Q: How can a small protein grip a site made largely of β-strands, where backbone groups need hydrogen-bond partners and hydrophobic side chains lie among charged ones? The target is a DUF4878 domain-containing protein from an unclassified member of candidate division Zixibacteria.

Target sequence: MKKKKCSYSILVFLLFISCSSGNKPKDTVMSFFGAMRSADTLGIERTLDLEQILAERKNEFLETGRTAEAESLNKDKLIGELTVGNLNQMWLKNQIVVGKTEKQGDTATVEVSFIDTNTGTQYYNKMALYRKDKVWKIFAFKVLK

Starting 63-residue minibinder: MSFFELLAKGYRFYVKDNILYAKSKDGERIVIKKGVKPSELVEVIVEYDNTDDEDDKLYLLKF

Structure prediction before any mutation:
Amino acid sequence: MKKKKCSYSILVFLLFISCSSGNKPKDTVMSFFGAMRSADTLGIERTLDLEQILAERKNEFLETGRTAEAESLNKDKLIGELTVGNLNQMWLKNQIVVGKTEKQGDTATVEVSFIDTNTGTQYYNKMALYRKDKVWKIFAFKVLK
Amino acid sequence: MSFFELLAKGYRFYVKDNILYAKSKDGERIVIKKGVKPSELVEVIVEYDNTDDEDDKLYLLKF
Repeated sequence: MKKKKCSYSILVFLLFISCSSGNKPKDTVMSFFGAMRSADTLGIERTLDLEQILAERKNEFLETGRTAEAESLNKDKLIGELTVGNLNQMWLKNQIVVGKTEKQGDTATVEVSFIDTNTGTQYYNKMALYRKDKVWKIFAFKVLK
Repeated sequence: MSFFELLAKGYRFYVKDNILYAKSKDGERIVIKKGVKPSELVEVIVEYDNTDDEDDKLYLLKF
């Protein structure tokens, strides 16, 4: 019986958890994209303020006349969009460059670029974060443009 | 000027004839680096523009 191979899987899991400390805004952003990549719902919940992201996403739908989508959206559907749905597919088809952090007290922004190597299209975005209890969380990003 | 500064000003990056360019909305074209293959575009940008300053450091995520 080859039970030593199971130990390797446990070690990989523990190392992954250690890498998601969240002491720097950029670490939270990279952990968030990593959670999207692996469909890690707990990782999404640790890196996002889902209440504020949900509210912003609903407003984006309303502003573009997509009222039914805004009214039906909830946290579970938002997590689904981020792990297996349209947001996941739209963002992860790209190479992603995580860049400059600008901090001001307990808030920060992190620059992000999505680069579609097939079309050459390059998008510029900023993620907004706050620090609470020494942990940085993402509370805003734009999906539509 | 850095990658993100150029992006924010409306420049976009591309490779032509193994030369990496940045082109503005107005058509201004800047040579960034020679000897770049199209498949290397993003890696070269990150390597060329990167820094030891933790707040400015670039990280490339591939999926």

A: The binder pairs its fourth strand with the backbone of target I96 and V98, and lays its first helix across the target's strands. These structures, and every effect on binding, are computed rather than measured.

Q: Each step mutates the incumbent, the best design so far. What does V42W do?

A: Computed binding goes down sharply. V42, in the binder's second helix, rests against target Q95 and I115, but with tryptophan no reliable bound arrangement emerges. The indole is probably too bulky for the space.

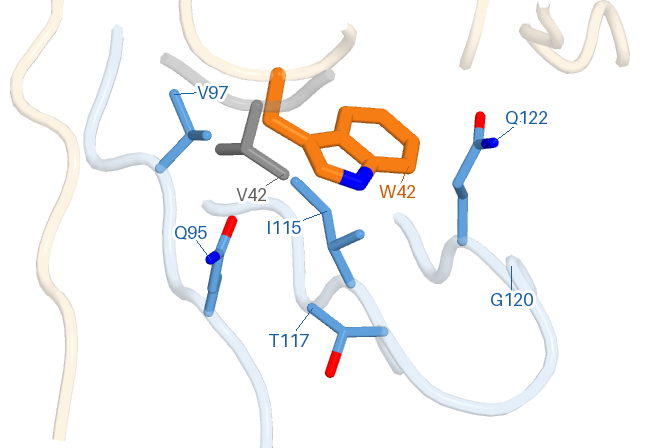
V42W is shown with the old side chain in gray, the new one in orange, and target residues including Q95 and I115 in blue. These views use one predicted model apiece and draw its polar contacts as dashes; some don't hold up in repeat predictions, and the text doesn't count them.

Q: What about D55L with K62H?

A: The pair is predicted to weaken binding. Both are loop mutations. L55 keeps the backbone hydrogen bonds to target K26 and T101 and leans on T101, while binder D56 gains contact with target K100. H62, however, only grazes target Q95, where lysine rested. Either mutation could be responsible.

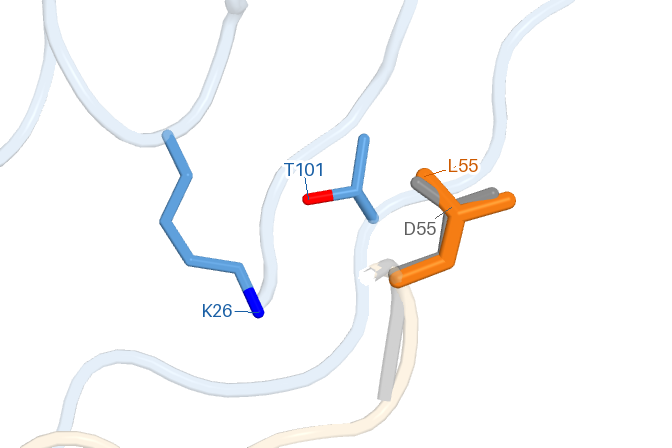
D55L is shown with target K26 and T101.

Q: And A8G?

A: Predicted affinity falls. Alanine's methyl group, on the binder's first helix, touches target Y124. Glycine gives up that contact and may also loosen the helix.

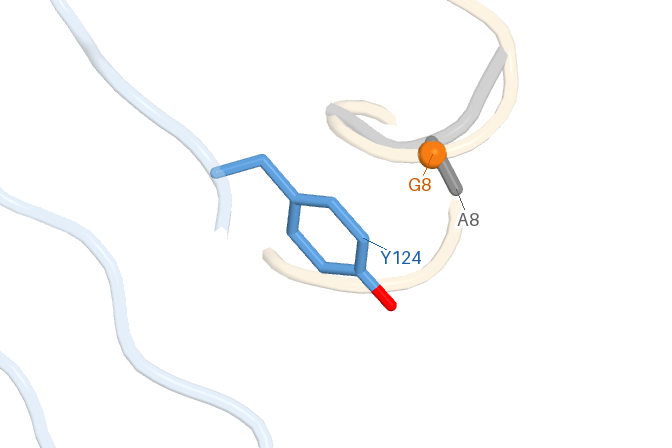
A8G is shown beside target Y124.

Q: How does F4W with E54A fare?

A: It is expected to reduce affinity greatly, and the binder cannot be placed with confidence. Binder F4, on the first helix, nestles among target V97, G99, E111, V112, S113 and Y124, while E54, in a binder loop, forms a salt bridge with target K24. Crowding by tryptophan, loss of the charge, or both could explain it.

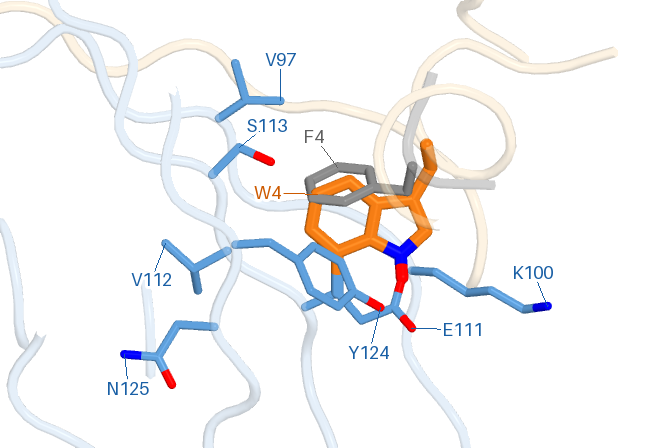
F4W is shown among target residues including V97, S113 and Y124.

Q: What happens with K57L and K62A?

A: Computed binding drops steeply, so the starting design remains the incumbent. Binder loop position 57 still bonds to target K26 through its backbone, whereas A62 hardly reaches target Q95. Both steps that replace K62 thin that contact, but neither isolates its effect.

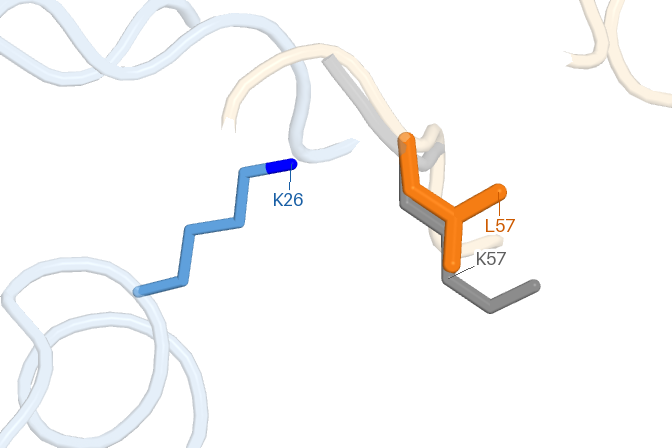
K57L is shown with target K26.

Q: What does A8K do?

A: It is predicted to strengthen binding, and this design becomes the incumbent. Lysine keeps the contact with target Y124 and adds a salt bridge to target E111, plausibly because its hydrocarbon stem suits the ring while its charged tip reaches the acid. That apparently outweighs binder F3 leaving target V97 and binder R12 no longer lying against target Q122.

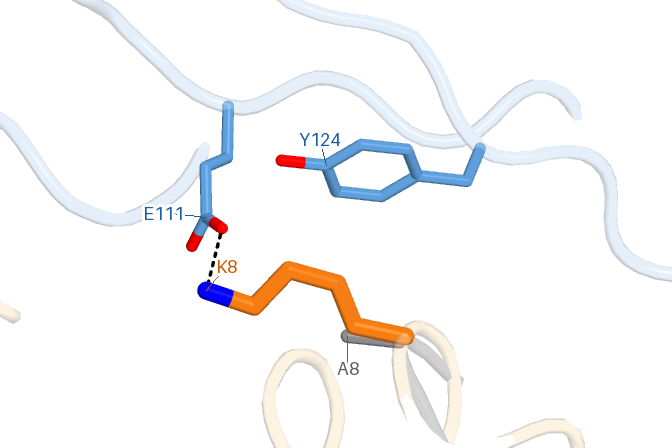
A8K is shown with target E111 and Y124.

Q: With K8 in place, what about F4Y and R12L?

A: Predicted affinity falls sharply, with no dependable model of the complex. Tyrosine adds a hydroxyl that may not fit F4's close surroundings. Leucine, in the binder's first strand, cannot make arginine's side-chain hydrogen bond to the backbone of target Q122. This step cannot separate the two.

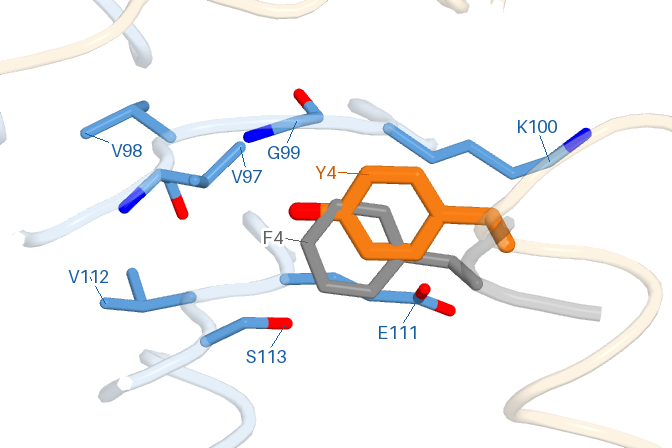
F4Y is shown with target residues including V97, G99 and S113.

Q: And V44A?

A: Computed binding goes up, and A44 joins K8 in the incumbent. Neither residue at this second-helix position makes lasting contact with the target, and binder V46 loses touch with target V97. The contacts don't explain the gain, though alanine's greater preference for helices might.

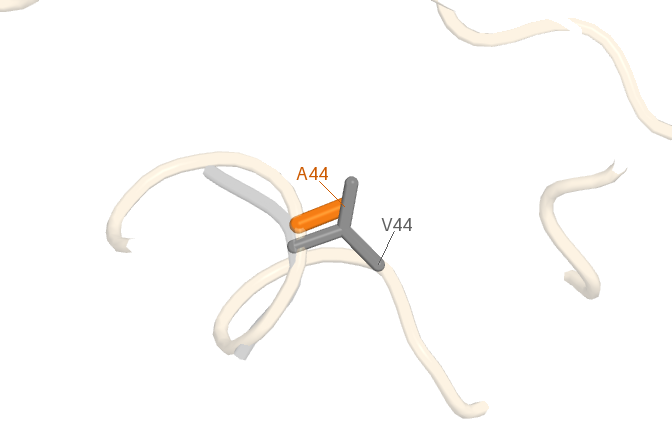
V44A is shown with no target residue near enough to draw.

Q: What comes of F63M?

A: Predicted affinity is about the same, so F63 stays. At the binder's tail, methionine meets the same target residues: F33, R37, L92 and I96. A flexible hydrophobic chain seems to serve this patch as well as a ring.

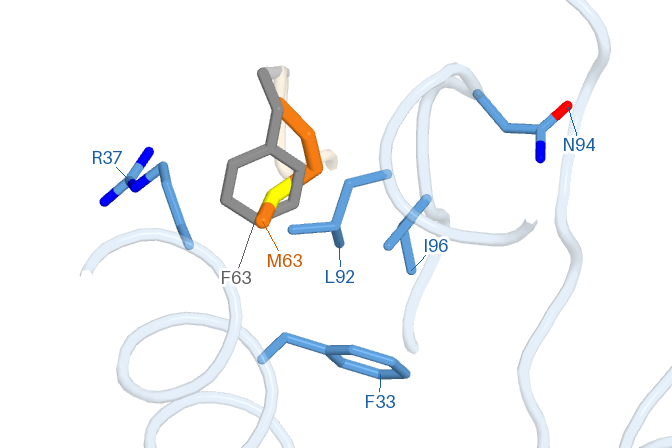
F63M is shown with target F33, R37, L92, N94 and I96.

Q: What about L61T?

A: It is predicted to diminish binding greatly. L61, on the binder's fourth strand, lies against target F33, I96 and V98. Threonine keeps the strand pairing, touches target M30, and adds hydrogen bonds to target R37 and the I96 backbone. But it loses V98, and binder F63 loses I96. The polar bonds apparently cannot replace leucine's hydrophobic fit.

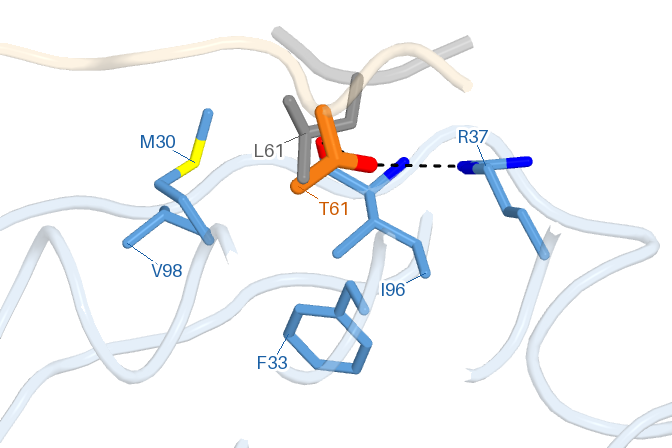
L61T is shown with target M30, F33, R37, I96 and V98.

Q: And E47D?

A: Computed binding is essentially unchanged, and the incumbent stands. Neither acid at this second-helix position engages the target consistently.

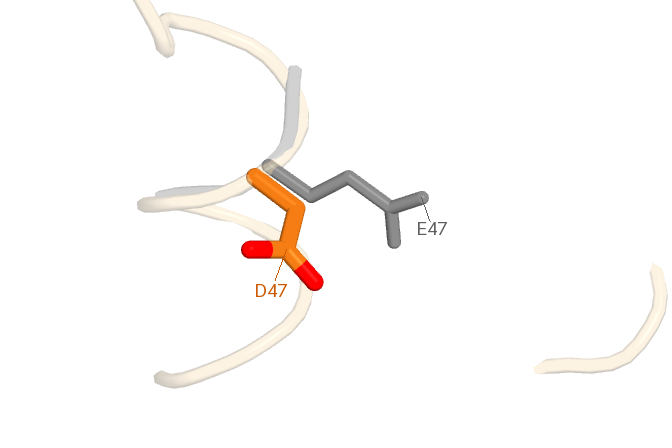
E47D is shown with no target residue in drawing range.

Q: How does F4R fare?

A: A large reduction in affinity is expected, and no trustworthy binding arrangement appears. Although target E111 is nearby, arginine's charge probably suits the largely nonpolar surface around target V97 and Y124 poorly.

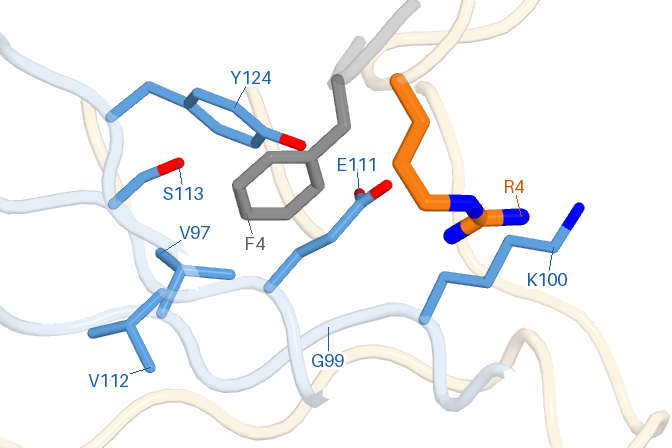
F4R is shown with target residues including V97, E111 and Y124.

Q: What do R12Q and L41M do together?

A: They are expected to enhance affinity, and both enter the incumbent. Q12 preserves the hydrogen bond to the backbone of target Q122, without arginine's charge. M41, in the second helix, sits against target G120 as leucine did. These unchanged contacts don't reveal why the pair helps or which mutation matters.

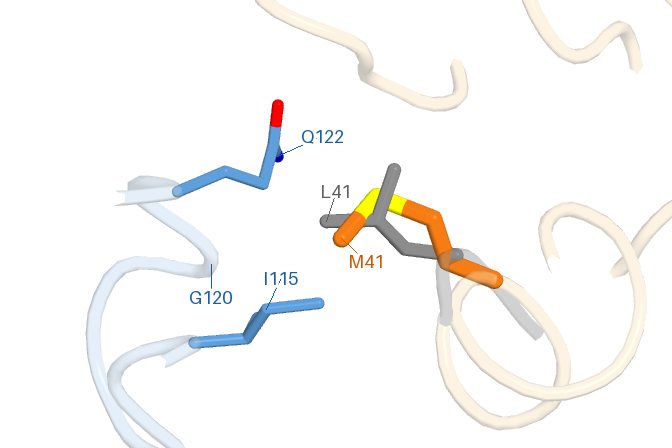
L41M is shown with target I115, G120 and Q122.

Q: What about F4Y with Q12R?

A: Computed binding goes far down, and the binder's placement becomes uncertain. Arginine at binder position 12 bonded to target Q122 in earlier incumbents, so suspicion falls on tyrosine's hydroxyl, though this step does not isolate it.

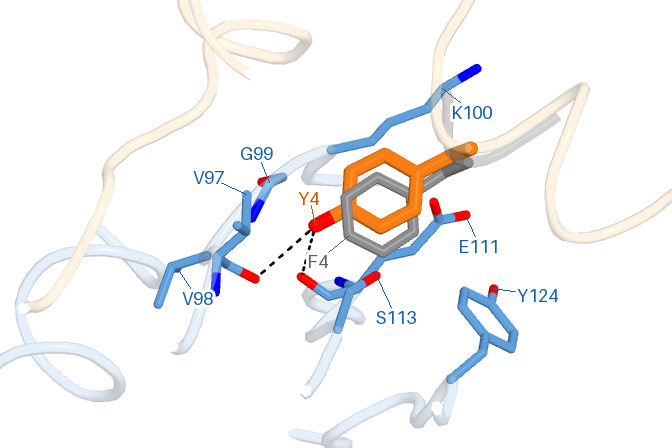
F4Y is shown with target residues including G99, E111 and Y124.

Q: And F4Q alone?

A: It is predicted to weaken binding severely. Glutamine hydrogen-bonds to target S113 and the K100 backbone and still touches E111 and Y124, but gives up phenylalanine's fit against V97, G99 and V112. Binder F3 regains target V97, while binder D55 stops leaning on target T101. Hydrogen bonds again seem a poor trade for nonpolar coverage.

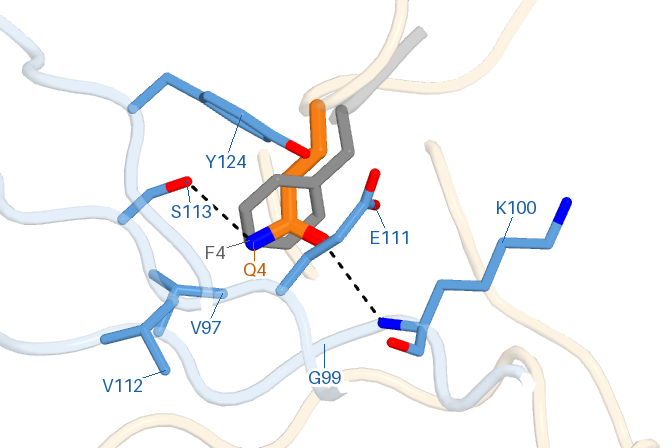
F4Q is shown with target residues including K100, S113 and Y124.

Q: What does L6Y do?

A: Predicted affinity holds roughly level, and L6 is kept. Neither side chain at this first-helix position stays in touch with the target. Neighbouring binder L7 loses contact with target Y124 at no evident cost.

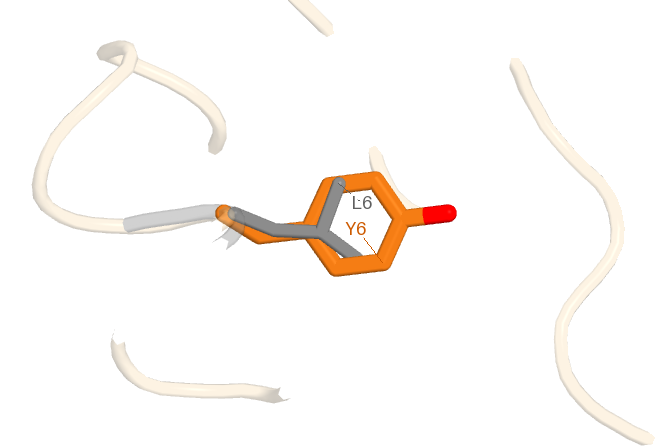
L6Y is shown with no target residue close enough to include.

Q: Which design is best overall?

A: The one carrying A8K, R12Q, L41M and V44A. Its predicted binding is far stronger than the starting design's, and its interface is modelled with confidence.

Its sequence: MSFFELLKKGYQFYVKDNILYAKSKDGERIVIKKGVKPSEMVEAIVEYDNTDDEDDKLYLLKF

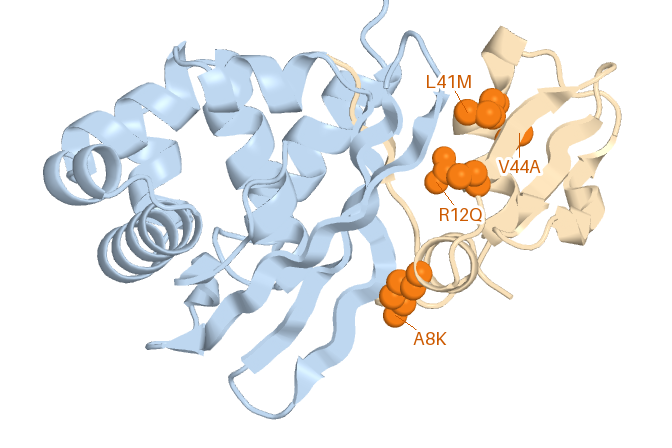
The whole final complex is shown with the target in pale blue, the binder in pale orange, and side chains that differ from the start as orange spheres.

Q: So what does this target want from a binder?

A: The predictions favor well-fitted hydrophobic anchors: phenylalanine at binder position 4 over target V97, G99 and Y124, leucine at 61 against target F33, I96 and V98, and a compact valine at 42 beside target I115. Position 63 accepts phenylalanine or methionine. Backbone hydrogen bonds from binder Y59 and L61 hold the strand pairing.

Around these, they favor lysine at binder position 8 to reach target E111, alanine at 44, and Q12 together with M41. Keeping K62 looks prudent. They disfavor glycine at 8, tryptophan at 42, and polar or charged replacements for the anchors at 4 and 61, even those that add hydrogen bonds. Larger rings at 4 also look risky, although they appear only alongside other mutations.